Engineer: The target is a DUF4864 domain-containing protein from Cyanobacteriota, with this sequence: MEINDSDTIAIRAVIESQLAAFQKDDAQTAFTFASPGIQAQFPTPESFMRMVMLNYPAVYRPRSVVFEKITTIQDNITQPVLLLSPHGVPLRALYFMEQQLDDIWRINGCILVSVEAEII

The binder is a nanobody, and its starting sequence is: EVQLLESGGGLVQPGGSLRLSCAASGFTFGEYLMYWVRQAPGKGPEWVSTIIAFSNRGYYADSVKGRFTISRDNSKNTLYLQMNSLRAEDTAVYYCAKPTEDEGDGLILYRGQGTLVTVSS

Co-folded model of the target and the binder:
Amino acid sequence: MEINDSDTIAIRAVIESQLAAFQKDDAQTAFTFASPGIQAQFPTPESFMRMVMLNYPAVYRPRSVVFEKITTIQDNITQPVLLLSPHGVPLRALYFMEQQLDDIWRINGCILVSVEAEII
Amino acid sequence: EVQLLESGGGLVQPGGSLRLSCAASGFTFGEYLMYWVRQAPGKGPEWVSTIIAFSNRGYYADSVKGRFTISRDNSKNTLYLQMNSLRAEDTAVYYCAKPTEDEGDGLILYRGQGTLVTVSS
Repeated sequence: MEINDSDTIAIRAVIESQLAAFQKDDAQTAFTFASPGIQAQFPTPESFMRMVMLNYPAVYRPRSVVFEKITTIQDNITQPVLLLSPHGVPLRALYFMEQQLDDIWRINGCILVSVEAEII
Repeated sequence: EVQLLESGGGLVQPGGSLRLSCAASGFTFGEYLMYWVRQAPGKGPEWVSTIIAFSNRGYYADSVKGRFTISRDNSKNTLYLQMNSLRAEDTAVYYCAKPTEDEGDGLILYRGQGTLVTVSS
């Protein structure tokens, strides 16, 4: 799997756009950046955003965002992003990315891990 | 109010299998990511697996991928961990866990009492 500079820019833009949509509480826009597989699991954009609010508070309202080097985890193209939670705790979000047939990138999953943990 | 009750642990030989269950109550189970975390004697907590809300799509630590399978049955409010090809280093207390709603970071997890898995000949 090869990731060029154009892919890196596109992946970052997708994640930044979704984060911006969460900041505006714009569920419809945030939902458009999720992959078709994720979208199929939620009946409405509002149900997707509720899932984010309940499970990913550091993604919903980060105090800071730092993109790290793209990697591969379990054969998924993965964009790690270092987040500072609303309470100032560093967390790492692992965004699993999926490129569509038209070369557009979408978010196909996300997990939060501790920066201090060696989980990967 | 919130309750997570793990079960299915026990003593098993290397190469064996166990299936852990976690009965959940007191919250809308299907809306939450769920985690399996383990803690070996004398060590800190180690993430094992995560399952996303409203599906059986799971993610795994490198140490267990290919051997463990996380799943959920939202109609029964139950989380599962199928553990195959068990090794001595899998010996730990296994906890199911959910994110807390009130904490403001996703690392503080509400967890149950745990179930002990011992892999020994």

What is the site like?

Analyst: It includes a helical part of the target, with R50, M51, L54 and N55, and strands bearing hydrophobic residues such as V89, F96, I111 and V113. Loops contribute Y56 and H87, among others. Numbering is sequential along each chain and follows no antibody scheme. All structures and changes in binding are computed, not measured. The starting nanobody has no reliable predicted placement on the target, and it serves as the baseline until a variant outranks it.

Engineer: The first trial is E31D, in the binder's CDR1. What happens?

Analyst: The edit is predicted to be tolerated, ranking about level with the baseline, and is not kept. Aspartate retains the negative charge on a side chain one carbon shorter. Neither version settles on the target, so there are no contacts to compare.

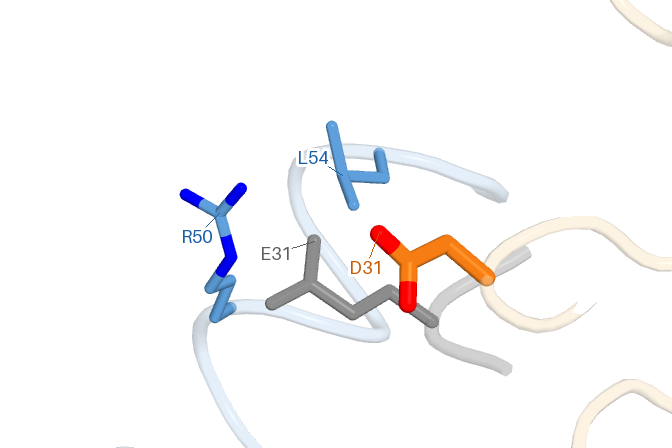
Binder edit E31D, with the old side chain in gray, the new one in orange, and target R50 and L54 in blue. Each close-up shows one of several predicted models, with close polar atoms joined by dashes; the text goes by what most predictions agree on, which may be fewer bonds.

Engineer: What about Y32F, next door?

Analyst: Predicted affinity is essentially unchanged, and the baseline stays. Phenylalanine keeps the aromatic ring and drops the hydroxyl. The binder's placement remains uncertain, so this says little about what either group might touch.

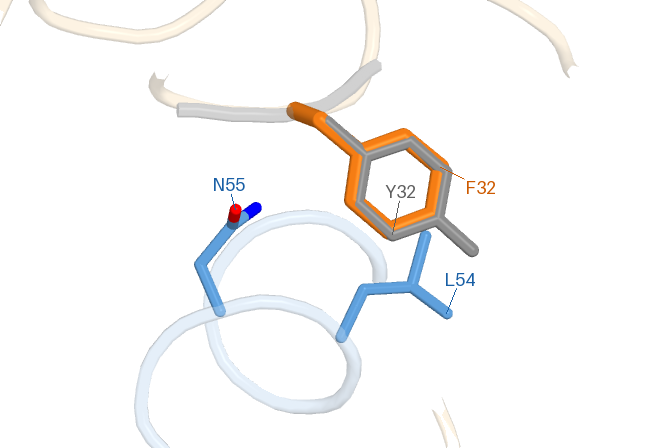
Binder edit Y32F, shown with target L54 and N55.

Engineer: And Y32A?

Analyst: That makes a poorer predicted binder. Alanine removes the ring as well as the hydroxyl. Set beside phenylalanine, it suggests that the ring is the useful part, although without a dependable pose its role could lie in shaping the loop or in meeting the target.

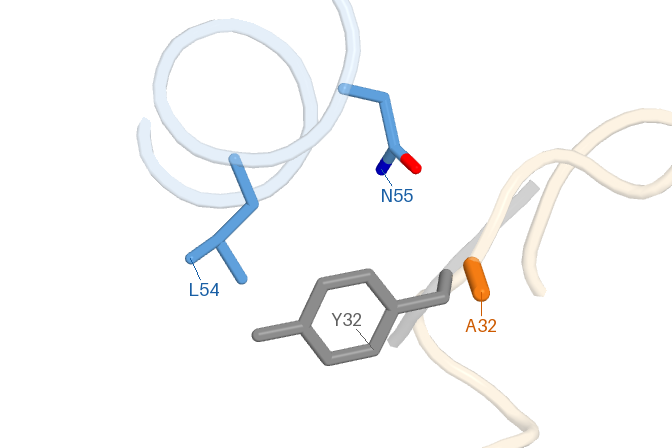
Binder edit Y32A, shown with target L54 and N55.

Engineer: How does Y59M+D105F fare?

Analyst: The predicted effect is negative. CDR2 trades an aromatic ring for a flexible methionine, while CDR3 trades a small acid for a large hydrophobic group. No trustworthy contacts explain the result, and the blame cannot be divided between the edits.

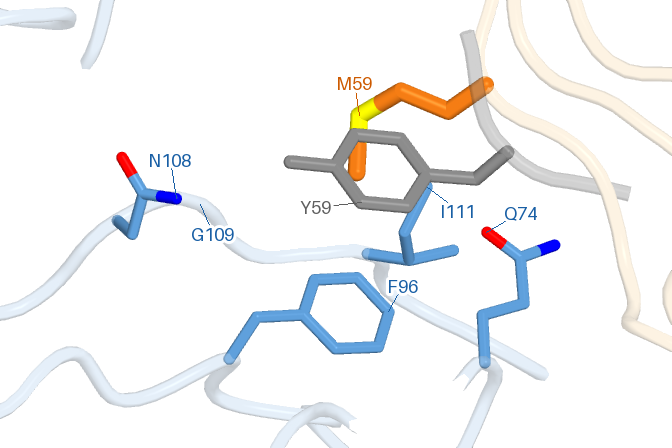
Binder edit Y59M, with target Q74, F96, N108, G109 and I111.

Engineer: What does E31L+F54M do?

Analyst: Predicted affinity falls, leaving the starting sequence as the baseline. The pair removes a charge from CDR1 and a ring from CDR2. Either could matter, but the complex is again too uncertain to show why.

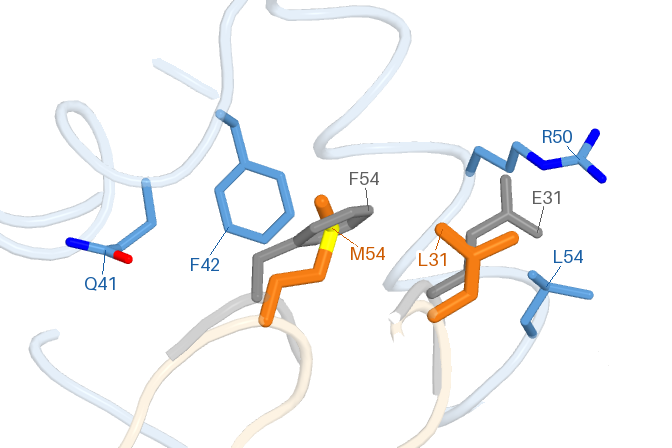
Binder edits E31L+F54M, with target Q41, F42, R50 and L54.

Engineer: What about I108T, in CDR3?

Analyst: Predicted affinity rises, and I108T is carried forward. The new baseline has a pose definite enough to read contacts from, yet binder T108 itself makes no consistent contact with the target. Replacing isoleucine with a smaller, polar side chain that is still branched may alter how CDR3 sits. That is an inference, since the contacts do not explain the gain.

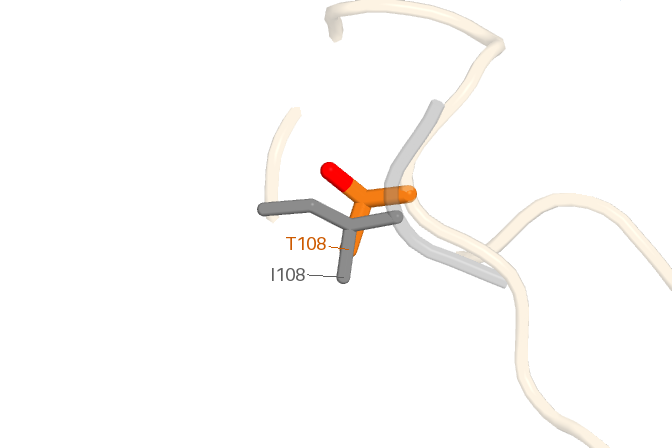
Binder edit I108T, with no target residue near enough to be drawn.

Engineer: From there, how does L33K+G106R do?

Analyst: It is predicted to be severely damaging. In the baseline, binder L33 in CDR1 lies against target N55 and Y56 and has a backbone hydrogen bond to N55. Binder G106 in CDR3 just grazes target N55, P57 and L112. With both replaced, the binder no longer has a reliable placement. Two long, positively charged side chains may be hard to fit around this uncharged patch, though neither edit is tested alone.

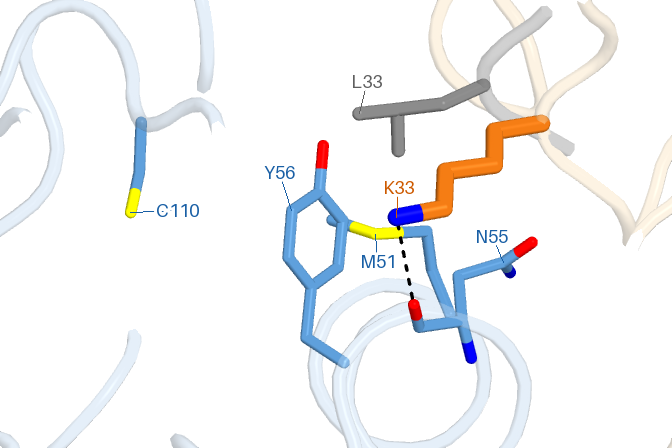
Binder edit L33K, with target M51, N55, Y56 and C110.

Engineer: And Y32N?

Analyst: Predicted affinity falls sharply. Binder Y32 rests against target L54 in the baseline, whereas the asparagine variant has no dependable pose. A small polar amide is probably a poor substitute for a broad ring against leucine. That fits the earlier trials here, in which phenylalanine is tolerated and alanine is not.

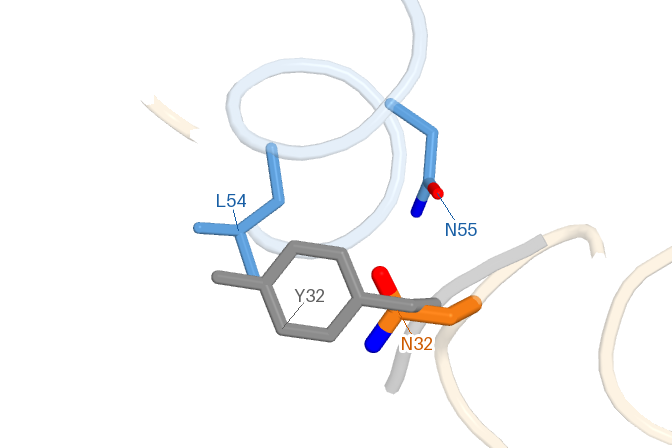
Binder edit Y32N, shown with target L54 and N55.

Engineer: What happens with L33N?

Analyst: It is a better predicted binder and becomes the baseline, now L33N+I108T. Binder N33 keeps the backbone hydrogen bond to target N55 and the packing against N55 and Y56, and it adds a hydrogen bond to Y56. Asparagine is close to leucine in size, so it plausibly fills the same space while offering a polar partner.

Elsewhere, binder F54 gains contact with target M51, while binder T50 leaves target I111 and binder E103 loses a backbone hydrogen bond to target H87. The added bond is therefore a likely contributor among several changes.

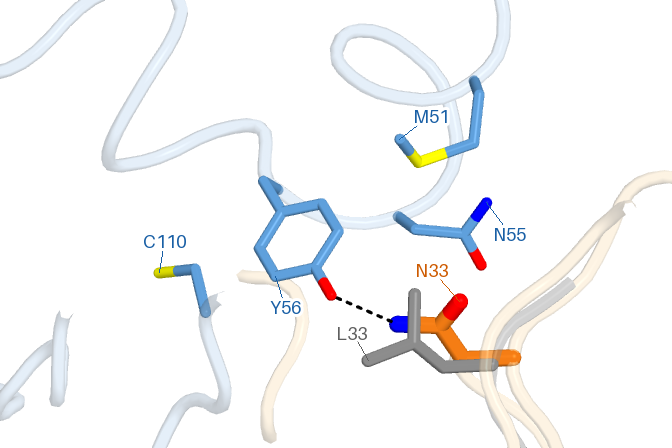
Binder edit L33N, with target M51, N55, Y56 and C110.

Engineer: How about N56G, in the binder's CDR2?

Analyst: The predicted effect is neutral, so the edit is not adopted. Neither residue has a lasting contact with the target. Binder F54 picks up target I38 and binder E101 picks up target L54, while binder N33 stops packing against target Y56. These shifts bring no clear net benefit.

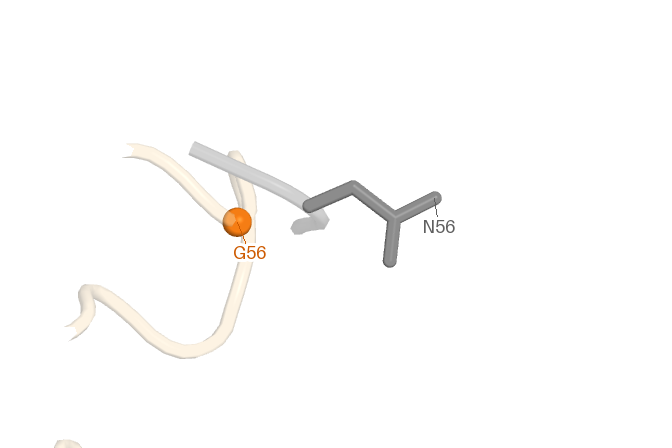
Binder edit N56G, with no target residue close enough to show.

Engineer: What does G104Y do in CDR3?

Analyst: It is inferior by the score. Binder G104 brushes target P57, P86 and H87, and the much larger tyrosine only skims H87. Binder D105 gains contact with target S85, but the ring itself finds little to rest on. Glycine may also permit a backbone shape that tyrosine disfavors.

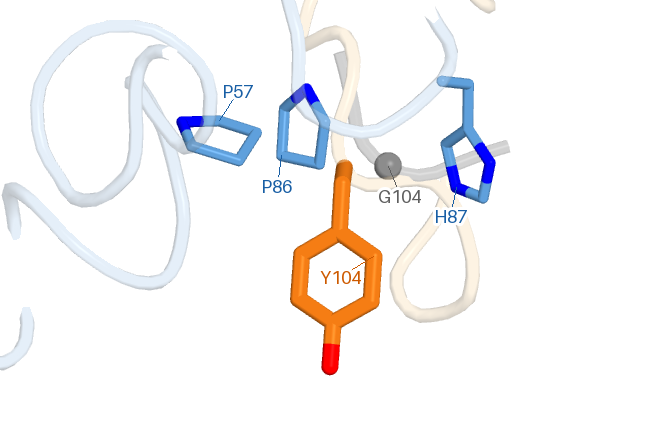
Binder edit G104Y, with target P57, P86 and H87.

Engineer: And the combination N33S+G104Y?

Analyst: That is a far poorer predicted binder. Binder S33 keeps the backbone hydrogen bond to target N55, but loses the packing against N55 and Y56 and the hydrogen bond to Y56. Binder Y104 finds no stable partner. The pose moves: binder Y59 gains a hydrogen bond to the backbone of target N108, binder P99 meets target N55, and binder L107 leaves target V113.

Because the drop is larger than with G104Y alone, N33S appears to add harm in this combination. Serine may be too short to do what asparagine does, so polarity alone seems insufficient.

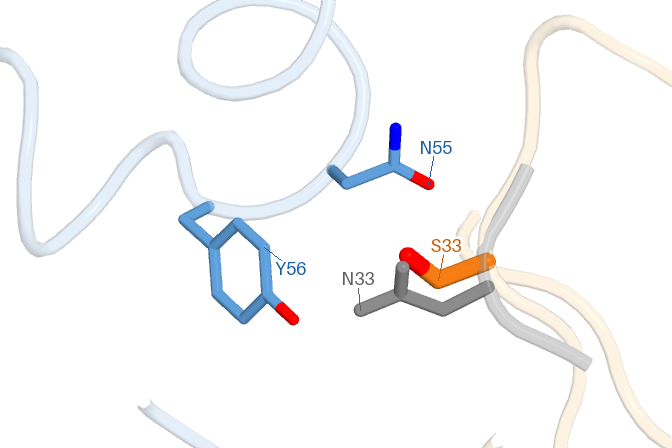
Binder edit N33S, shown with target N55 and Y56.

Engineer: How does D105F+L109M fare, with both edits in CDR3?

Analyst: Predicted affinity falls. Binder D105 sits against target V89 and L91, whereas F105 lies against target V113 and S114 in a shifted pose. Binder position 109 has no persistent contact either way. Binder D102 gains target H87, but binder L107 loses target L112 and V113, and binder Y60 loses its backbone hydrogen bond to target Q74. The new ring may be displacing L107 from its patch. Both trials containing D105F rank lower, though neither isolates it.

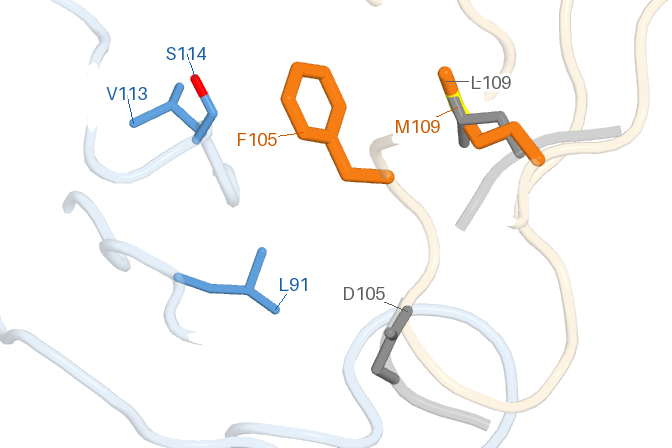
Binder edits D105F+L109M, with the old binder laid onto the new pose and target L91, V113 and S114 drawn.

Engineer: What about E31T+D105P?

Analyst: The predicted effect is strongly negative. In the baseline, binder E31 forms a salt bridge with target R50, rests against L54 and has a backbone hydrogen bond to N55. Binder D105 contacts target V89 and L91. The variant cannot be placed with confidence. Threonine lacks the charge for a salt bridge, and proline restricts the CDR3 backbone, so either edit or both could be responsible.

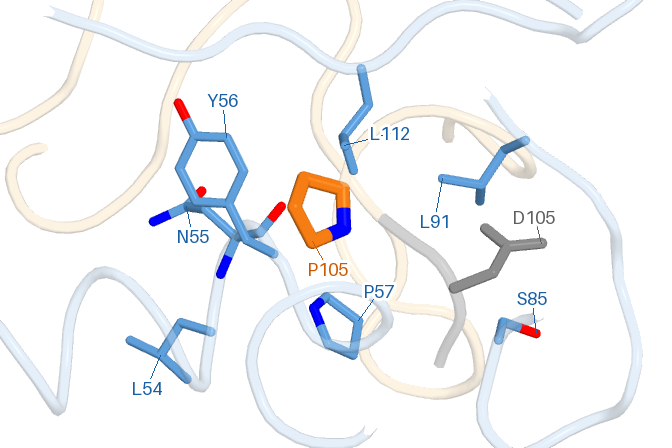
Binder edit D105P, with the variant laid onto the earlier design's pose and target L54, N55, Y56, P57, S85, L91 and L112 drawn.

Engineer: What does E31D do on the current baseline?

Analyst: Predicted affinity holds about steady, and the baseline remains L33N+I108T. Binder D31 reproduces glutamate's salt bridge with target R50, its packing against L54 and its backbone hydrogen bond to N55. Either acid appears long enough to reach the arginine.

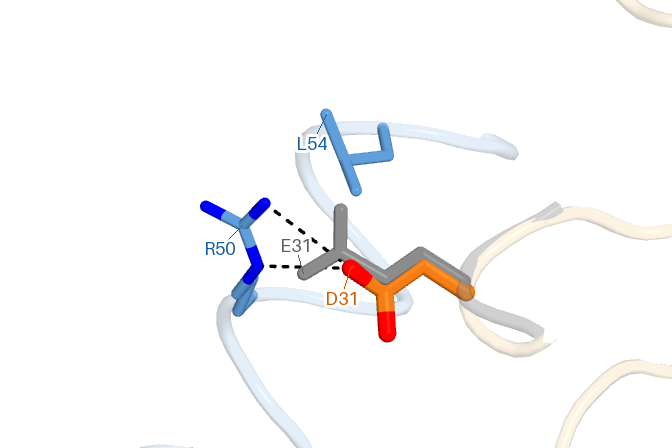
Binder edit E31D, shown with target R50 and L54.

Engineer: And E31D+E103P?

Analyst: The pair is predicted to be advantageous, and both edits join the baseline. Binder D31 keeps the salt bridge with target R50 and the backbone hydrogen bond to N55, but no longer rests on L54. In CDR3, binder E103 only grazes target H87, whereas P103 packs against it.

The pose also shifts. Binder W47, F54 and P99 gain contacts with target V113, I38 and N55, respectively. Binder N33 loses its packing against target Y56, binder Y60 its backbone hydrogen bond to target Q74, and binder L107 its contact with target L112. Since E31D alone is neutral, E103P is the likelier source of the gain, although the two may cooperate. Proline could both stiffen the loop and present a compact ring to the histidine.

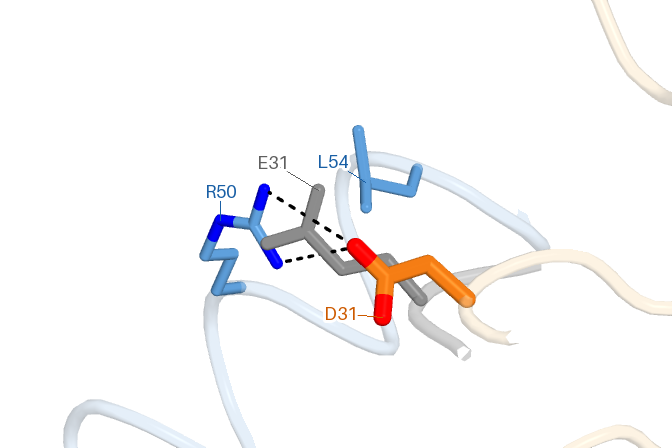
The E31D edit of the binder pair E31D+E103P, with target R50 and L54.

Engineer: With proline beside it, how does G104Y do?

Analyst: It is a poorer predicted binder, so glycine stays. Binder G104 has no regular target contact here, and Y104 reaches target R61. As the pose moves, binder L107 regains target L112. However, binder P103 loses its packing against target H87, binder E101 loses its backbone hydrogen bond to that histidine, and binder D62 leaves target I120. The tyrosine's new contact seems to cost the loop its hold on H87.

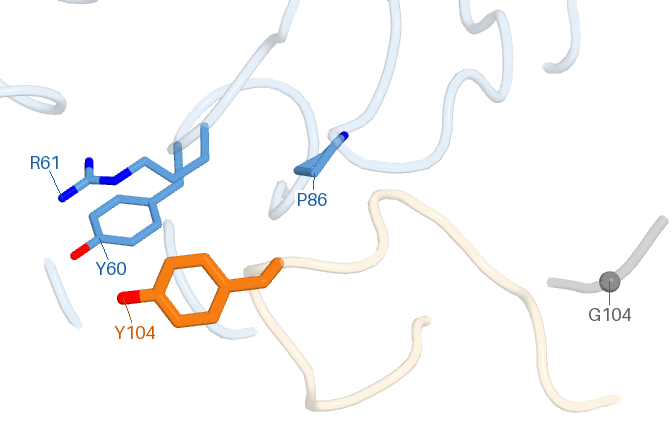
Binder edit G104Y, with the old binder laid onto the new pose and target Y60, R61 and P86 drawn.

Engineer: Which design is best overall?

Analyst: The one carrying E31D+L33N+E103P+I108T. It is a far better predicted binder than the start, and its interface is modelled with confidence. Its sequence is: EVQLLESGGGLVQPGGSLRLSCAASGFTFGDYNMYWVRQAPGKGPEWVSTIIAFSNRGYYADSVKGRFTISRDNSKNTLYLQMNSLRAEDTAVYYCAKPTEDPGDGLTLYRGQGTLVTVSS

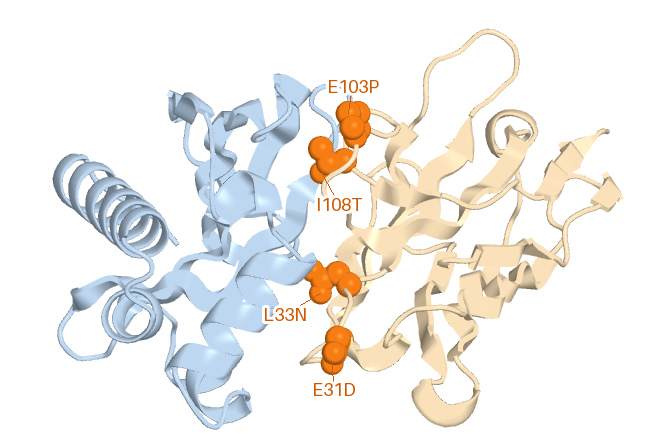
The whole final complex, with the target in pale blue, the binder in pale orange and the side chains that differ from the start as orange spheres.

Engineer: What does this target want from a binder?

Analyst: In CDR1, the predictions favor an acid of either length at 31 to pair with target R50, an aromatic ring at 32 against target L54, and asparagine at 33 to hydrogen bond with target Y56. Binder positions 31 and 33 also make backbone hydrogen bonds to target N55.

In CDR3, they favor proline at 103, which joins binder E101 in holding target H87, and glycine at 104. Threonine is preferred to isoleucine at 108. It touches target V89 in the final complex, although its benefit appears before that contact does. Binder P99 meets target N55, and binder L107 covers target V113 and S114.

Unchanged aromatic residues supply much of the remaining packing. Binder F54 lies against target I38, Q41, F42 and M51, binder Y59 against target F96 and I111, and the binder's framework W47 against target I111, V113, A117 and I119. Framework D62 and K65 contact target I120 and Q74, respectively. None of these is edited alone, so the case for keeping them rests mainly on the modelled contacts.

The predictions disfavor removing the ring at binder position 32, placing tyrosine at 104 and, probably, shortening 33 to serine. With less certainty, because the edits come in pairs, they also argue against positive charges at 33 and 106, losing the acid at 31, methionine at 54 or 59, and phenylalanine or proline at 105.